# An antibody Fv against PqqA binding protein

The binder covers a patch of PqqA binding protein where helices meet a pair of strands and nearby loops, mixing hydrophobic side chains with charged ones.

Target: MNAPTAERAALTDDSVPSVARGFRLQWEEAQGNHVLLYPEGMVKLNRSAGEILTRCDGVATVAQIVSQLEAAFGASGLRADVEAFLMMAREQRWVTWA

Starting design: VH: QVQLVQSGAEVKKPGSSVKVSCKASGYVSGFLPTSWVRQAPGQGLEYLGYIIMGLSAANYNDKFKGRVTITADKSTSTAYMELSSLRSEDTAVYYCARSNGWIPSDLFVVWGQGTMVTVSS VL: DVVMTQSPLSLPVTLGQPASISCRSSQSLEDDDGETDLYWFQQRPGQSPRRLIYKVSERDSGVPDRFSGSGSGTDFTLKISRVEAEDVGVYYCMQNFQEPLTFGQGTKLEIK

Computed backbone of the complex, before any changes:
Amino acid sequence: MNAPTAERAALTDDSVPSVARGFRLQWEEAQGNHVLLYPEGMVKLNRSAGEILTRCDGVATVAQIVSQLEAAFGASGLRADVEAFLMMAREQRWVTWA
Amino acid sequence: QVQLVQSGAEVKKPGSSVKVSCKASGYVSGFLPTSWVRQAPGQGLEYLGYIIMGLSAANYNDKFKGRVTITADKSTSTAYMELSSLRSEDTAVYYCARSNGWIPSDLFVVWGQGTMVTVSS
Amino acid sequence: DVVMTQSPLSLPVTLGQPASISCRSSQSLEDDDGETDLYWFQQRPGQSPRRLIYKVSERDSGVPDRFSGSGSGTDFTLKISRVEAEDVGVYYCMQNFQEPLTFGQGTKLEIK
């Protein structure tokens, strides 16, 4: 049975997420947060959304993103939380993955 | 819906420390902030800081930096706020609050029931 | 820190009459894209705070439409078109434009 389109593919450790076309991730120095810019406006992000999205570069796999976050913050067991974010972000059309 | 249940009231002497817990019931993402806010009797609300449980990353209001420590146990979905070198001015109800989503407009949607901390000699 | 100043601090109101609460910030809360992180909270007697309004004017789910928020820049207003008995409590504005988050002093709404 053929898989659905890439934007509907199940999320796996080998999936490679990226910020979706039409959005630009940007750091706002004065406010100390990231934003997603798009032609009609912007989405202000909380800290953890910004941390995950900066690593969604179309190169790193989910497993690598989890490892990068765990190393950067001295944390463990982040896989389920990264998945929960990416599923929400896909629903919002902020990210896609192959 | 997620509920936040805080630890019970505490009576403390000046100079001591208090540690208040805030446990989430049900599923919560460790990437959503848990914040702490206090309210002295008859007074307004004052922000202390937050933690991202999954990252163990805390941010503090500079007014309390050095006296407040915010930690978490991700395995139990519990955040902790510890305030040291207590003074009578620290007598307050301490609340935890969470966002229910990933953007600032989701901030402070769910509140704990509050924990009364009384500092007296 | 951004200072949030509310007026009045005490607001006795007759049932069924309108109420208006002002909140002024010490600096503009508008970012370069015109977004404004201004919130309103209600705290009924003996209860935890409850969020009413976010982004100046957006009501949370379950908040009656008699509550409305408005304003821009440094000047913001919460209005209750017809005060009901359950509206008794303290109302706070809050900003999330700049760390640390700061609240107004509160406005105590009472039925006279």

Binder residues carry H: (heavy chain) or L: (light chain), and target residues have no prefix. Numbering is sequential along each chain. Each round compares a mutation with the working design, the best so far. All structures and binding effects are computed estimates awaiting experimental confirmation.

## Round 1: H:F31L

H:Phe31, in CDR-H1, lies against Ser48, Ile52, Leu78, Asp81 and Val82, and its backbone hydrogen-bonds to Ser48. Per the model, binding after H:F31L moves sharply upward, and the mutation is kept.

Leucine retains the backbone bond and touches Asp81 and Val82, while H:Trp102 gains contact with Ser48. A smaller hydrophobic group probably lets the loops settle better.

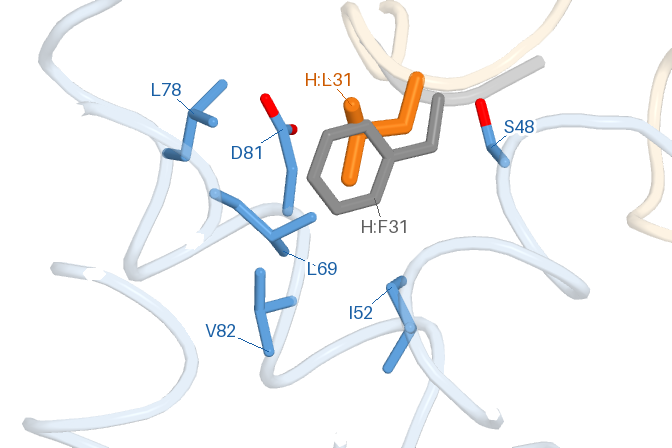
H:F31L, with the old side chain gray, the new one orange, and target Ser48, Ile52, Leu78, Asp81 and Val82 blue. Throughout, dashed lines are the polar contacts of just the one model drawn; the text goes by what most predictions agree on, which may be fewer bonds.

## Round 2: H:A57V

H:Ala57, in CDR-H2, rests against Phe73. Under H:A57V, interaction with the target is predicted to be essentially unaffected, so alanine stays.

Valine meets the same ring, and H:Ile52 gains contact with Arg47. The extra methyl groups seem to add little.

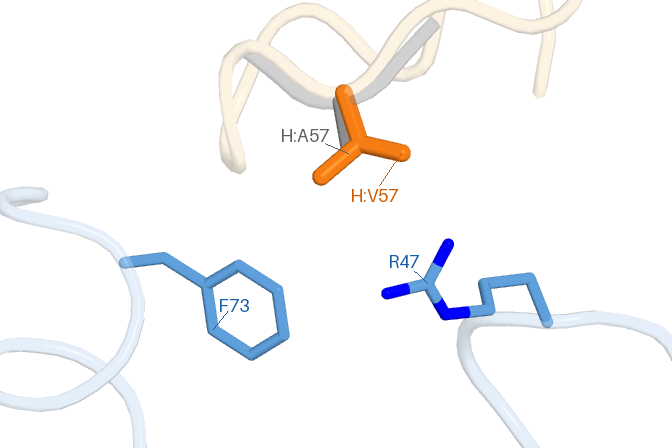
H:A57V beside target Arg47 and Phe73.

## Round 3: H:Y50F

H:Tyr50, in CDR-H2, only grazes Arg47. With H:Y50F in place, the modelled binder appears to underperform the working design, which keeps tyrosine.

Phenylalanine makes no lasting target contact. H:Ile52 meets Arg47, but L:Asp33 loses Gly41. The hydroxyl may help organize this region, though the contacts do not show how.

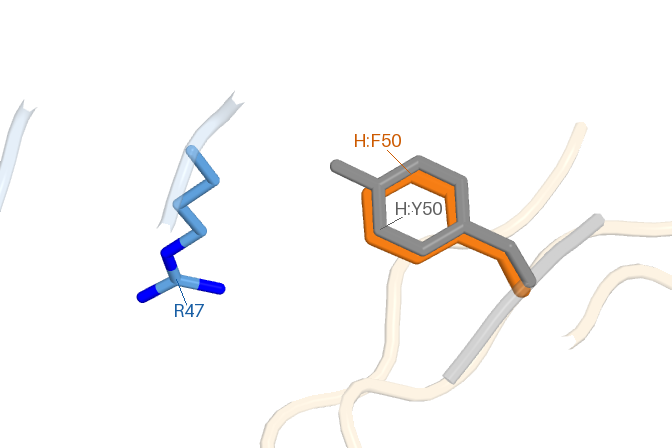
H:Y50F near target Arg47.

## Round 4: H:G54F

H:Gly54, in CDR-H2, sits just within reach of Ala75 and Leu78. There is reason to expect that H:G54F makes binding much weaker, and glycine is retained.

The new ring presses against Leu78 and Asp81, and H:Ile52 meets Arg47, but H:Ala57 loses Phe73 and L:Phe97 loses Gln31. Bulk here may shift the whole binder, or the loop may need glycine's flexibility.

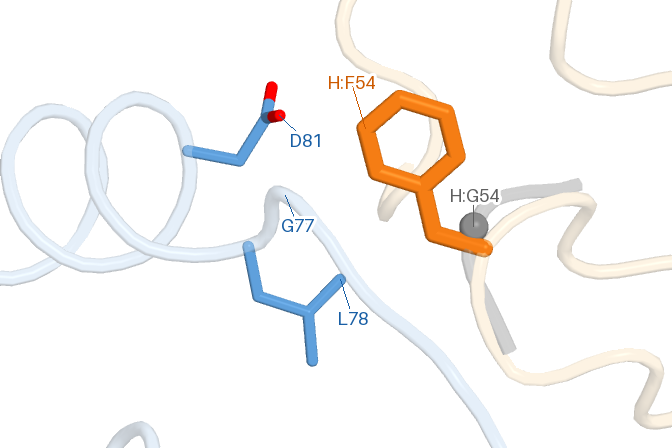
H:G54F with target Gly77, Leu78 and Asp81.

## Round 5: H:W102F

H:Trp102, in CDR-H3, nestles against Ser48, Phe85 and Met88 and shares a backbone-to-backbone hydrogen bond with Asn46. Per the model, binding after H:W102F moves neither up nor down appreciably, so tryptophan stays.

Phenylalanine preserves these contacts and adds backbone bonding to Asn46. Elsewhere, H:Ile52 meets Arg47 and H:Ser29 loses its bond to Asp81. A smaller aromatic ring apparently does much the same job.

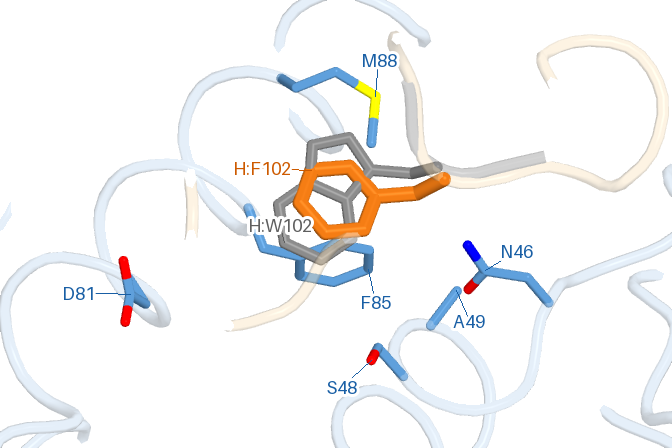
H:W102F among target Asn46, Ser48, Phe85 and Met88.

## Round 6: H:A58V

H:Ala58, in CDR-H2, has only marginal contact with Arg47. Under H:A58V, the computed interaction is about the same, and the mutation is set aside.

Valine remains equally peripheral, which probably explains the tolerance. H:Ile52 gains Arg47 and L:Asp33 loses Gly41, as in round 3, so those shifts alone are unlikely to explain that earlier decline.

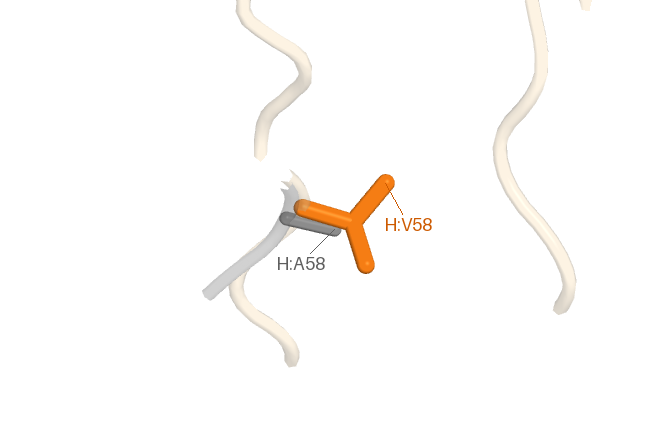
H:A58V, with no target residue close enough to draw.

## Round 7: H:S29L

H:Ser29, in CDR-H1, hydrogen-bonds to Asp81. With H:S29L in place, the binder is predicted to outbind the working design, and the mutation is carried forward.

Leucine lies along Asp81 and Ala84, and the H:Gly101 backbone gains a bond to Asn46. H:Tyr27 loses its bond to Asp81, H:Leu31 loses Val82, and L:Phe97 loses Gln31. Covering the helix plausibly outweighs these losses, since exposed hydrogen bonds compete with water.

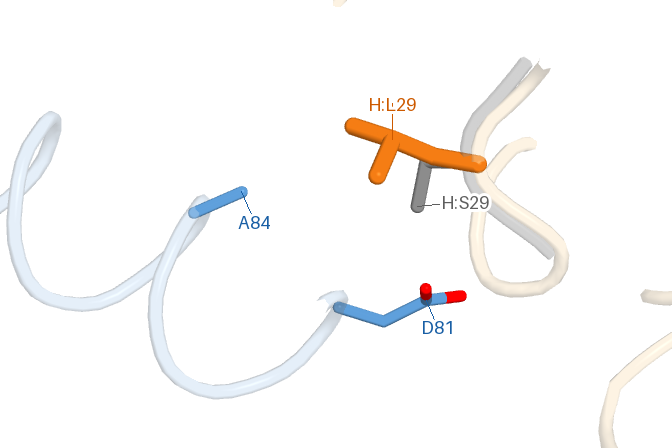
H:S29L beside target Asp81 and Ala84.

## Round 8: H:L31H

H:Leu31 now touches Leu78 and Asp81, with its backbone bonded to Ser48 and Asp81. There is reason to expect that H:L31H makes binding far weaker, so leucine stays.

The variant cannot be placed reliably on the target, leaving its contacts unknown. A polar ring may be ill suited to the hydrophobic surface around Leu78.

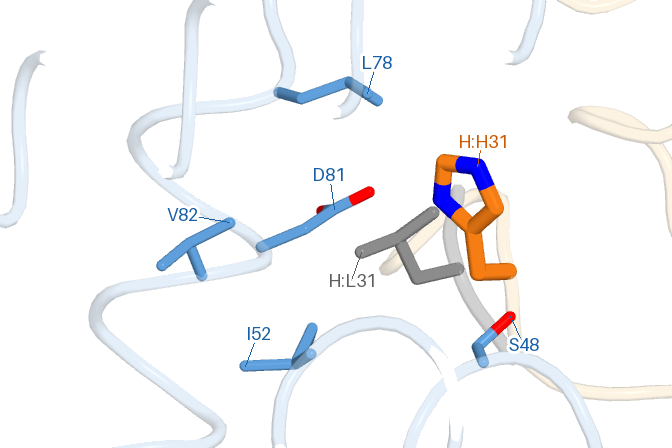
H:L31H with target Ser48, Ile52, Leu78, Asp81 and Val82.

## Round 9: H:W102M

H:Trp102 now contacts Ser48, Ala49, Phe85 and Met88, with backbone bonding to Asn46. Per the model, binding after H:W102M moves steeply downward, and tryptophan is retained.

Methionine keeps only Phe85. Its bonding to Asn46 disappears, as does that of H:Gly101, although L:Asn96 gains a backbone bond to Lys44. Given the tolerance for phenylalanine, a rigid ring probably supports this loop better than a flexible chain.

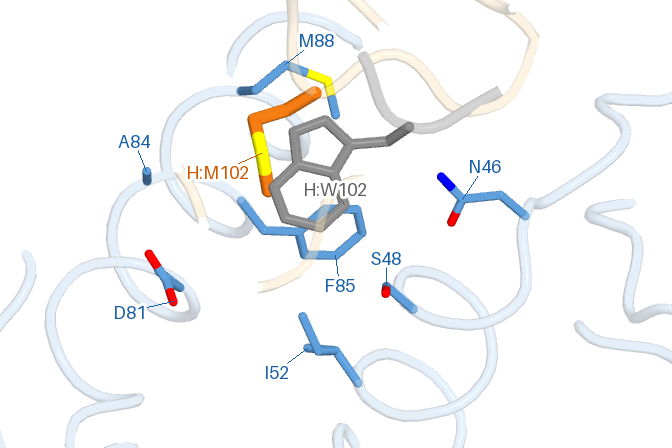
H:W102M among target Asn46, Ser48, Phe85 and Met88.

## Round 10: L:F97Y

L:Phe97, in CDR-L3, brushes Gln31 and Lys44. Under L:F97Y, interaction is expected to be largely unaffected, and phenylalanine stays.

Tyrosine skims the same residues, and its hydroxyl seems to find no useful partner.

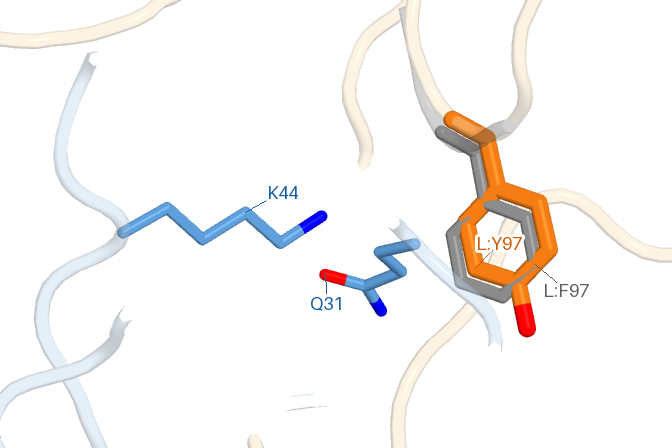
L:F97Y near target Gln31 and Lys44.

## Round 11: L:F97N

L:F97N replaces that same ring, at the fringe of Gln31 and Lys44, with a small amide. With it in place, the modelled binder appears to match the working design, which is unchanged.

Asparagine's contacts are just as faint, suggesting that the ring contributes little.

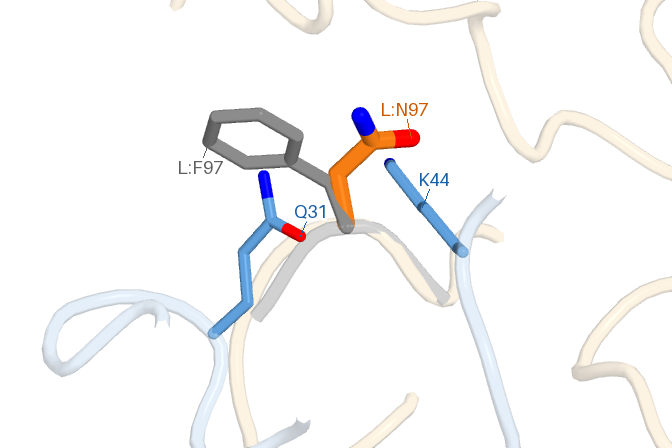
L:F97N near target Gln31 and Lys44.

## Round 12: H:L31R

H:L31R puts a positive charge where H:Leu31 meets Leu78 and Asp81 and bonds through its backbone to Ser48 and Asp81. There is reason to expect much weaker binding, so leucine remains.

No dependable bound arrangement emerges. Although Asp81 offers an opposite charge, arginine is probably too long and polar for this space.

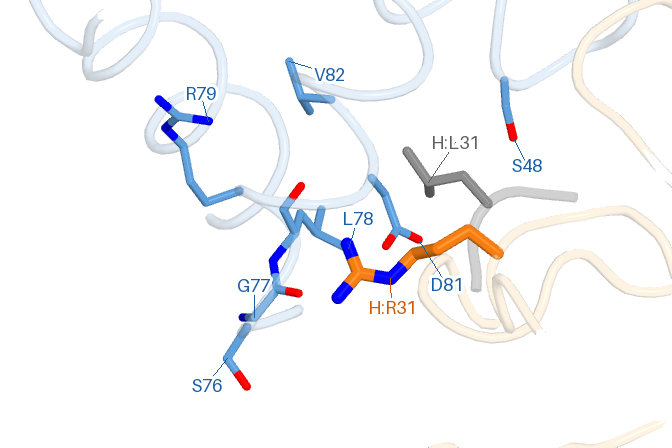
H:L31R laid onto the working design's pose, with target Ser48, Leu78, Arg79, Asp81 and Val82.

## Round 13: H:L55V

H:Leu55, in CDR-H2, leans on Phe73. Per the model, binding after H:L55V moves downward, and leucine is kept.

Valine touches Phe73, Ala75 and Leu78, so the range of contacts does not explain the decline. Its shorter, beta-branched shape may fit Phe73 less well.

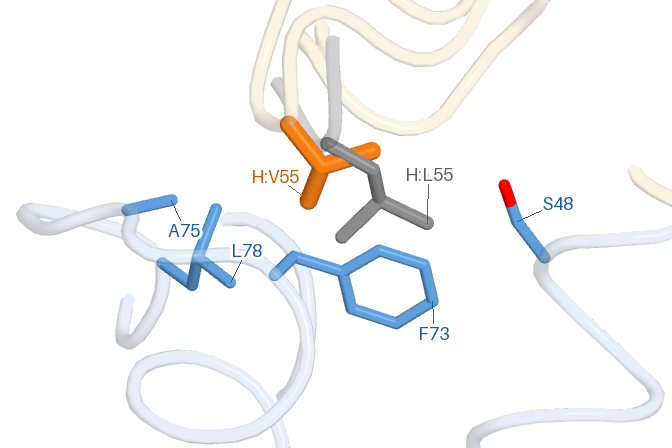
H:L55V with target Phe73, Ala75 and Leu78.

## Round 14: H:G30F

H:Gly30, in CDR-H1, hydrogen-bonds through its backbone to Asp81. Under H:G30F, interaction is predicted to be favoured, and the mutation joins the working design.

Phenylalanine keeps that bond and adds no target contact, so the cause is unclear. Replacing glycine may restrict the loop to a useful shape.

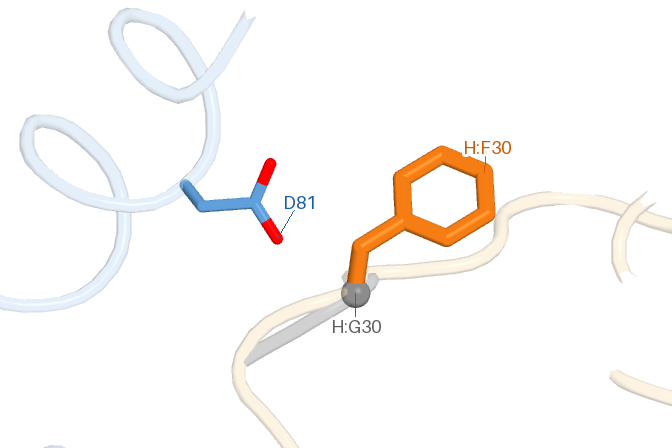
H:G30F beside target Asp81.

## Round 15: H:A57V

In the current working design, H:Ala57 only skirts Arg47 and Phe73. With H:A57V in place, the binder appears to match that design in predicted binding, so alanine stays.

Valine makes firmer contact with Phe73 but, as in round 2, the added bulk seems to matter little.

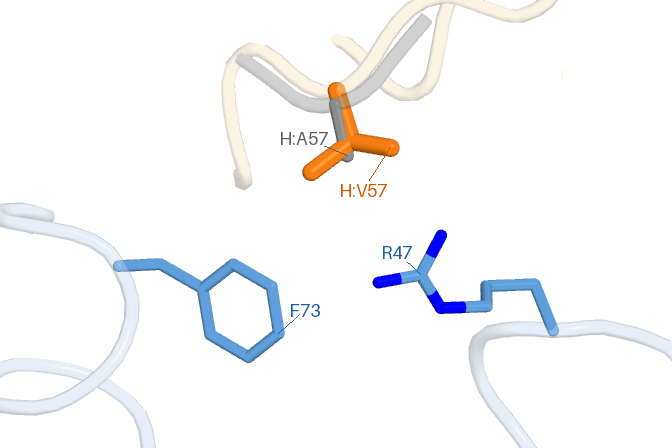
H:A57V near target Arg47 and Phe73.

## What the target wants

The top-ranked design carries H:S29L+H:G30F+H:F31L. It is predicted to bind far better than the start, with a confidently modelled interface.

Final design: VH: QVQLVQSGAEVKKPGSSVKVSCKASGYVLFLLPTSWVRQAPGQGLEYLGYIIMGLSAANYNDKFKGRVTITADKSTSTAYMELSSLRSEDTAVYYCARSNGWIPSDLFVVWGQGTMVTVSS VL: DVVMTQSPLSLPVTLGQPASISCRSSQSLEDDDGETDLYWFQQRPGQSPRRLIYKVSERDSGVPDRFSGSGSGTDFTLKISRVEAEDVGVYYCMQNFQEPLTFGQGTKLEIK

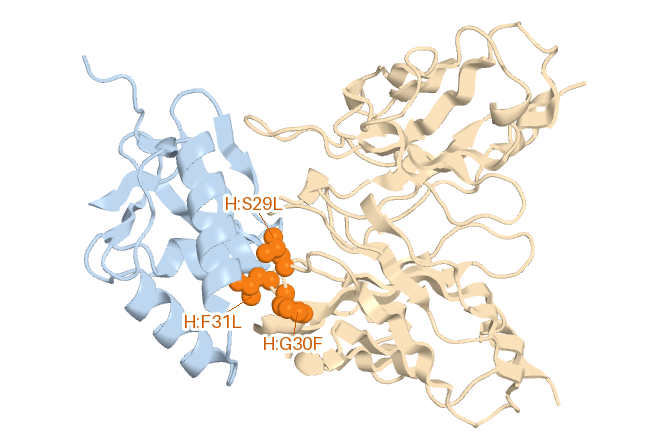
The final complex, with the target pale blue, the binder pale orange and the side chains that differ from the start as orange spheres.

In CDR-H1, the predictions favour leucine at H:29 and H:31, covering Leu78, Asp81 and Ala84, with the loop backbone bonded to Ser48 and Asp81. They prefer phenylalanine to glycine at H:30. In CDR-H3, they favour an aromatic ring at H:102 against Phe85 and Met88, with backbone bonding to Asn46. CDR-H2 fares best with H:Tyr50, H:Gly54 and H:Leu55.

The modelled interface also sets H:Ile103 against Trp94 and H:Pro104 against Lys44 and Leu45, while L:Asp31 and L:Asp37 form salt bridges with Lys44. No mutation tests these positions directly.

The substitutions tried at H:57, H:58 and L:97 make little computed difference. The predictions argue against phenylalanine, histidine or arginine at H:31, phenylalanine at H:50 or H:54, valine at H:55 and methionine at H:102.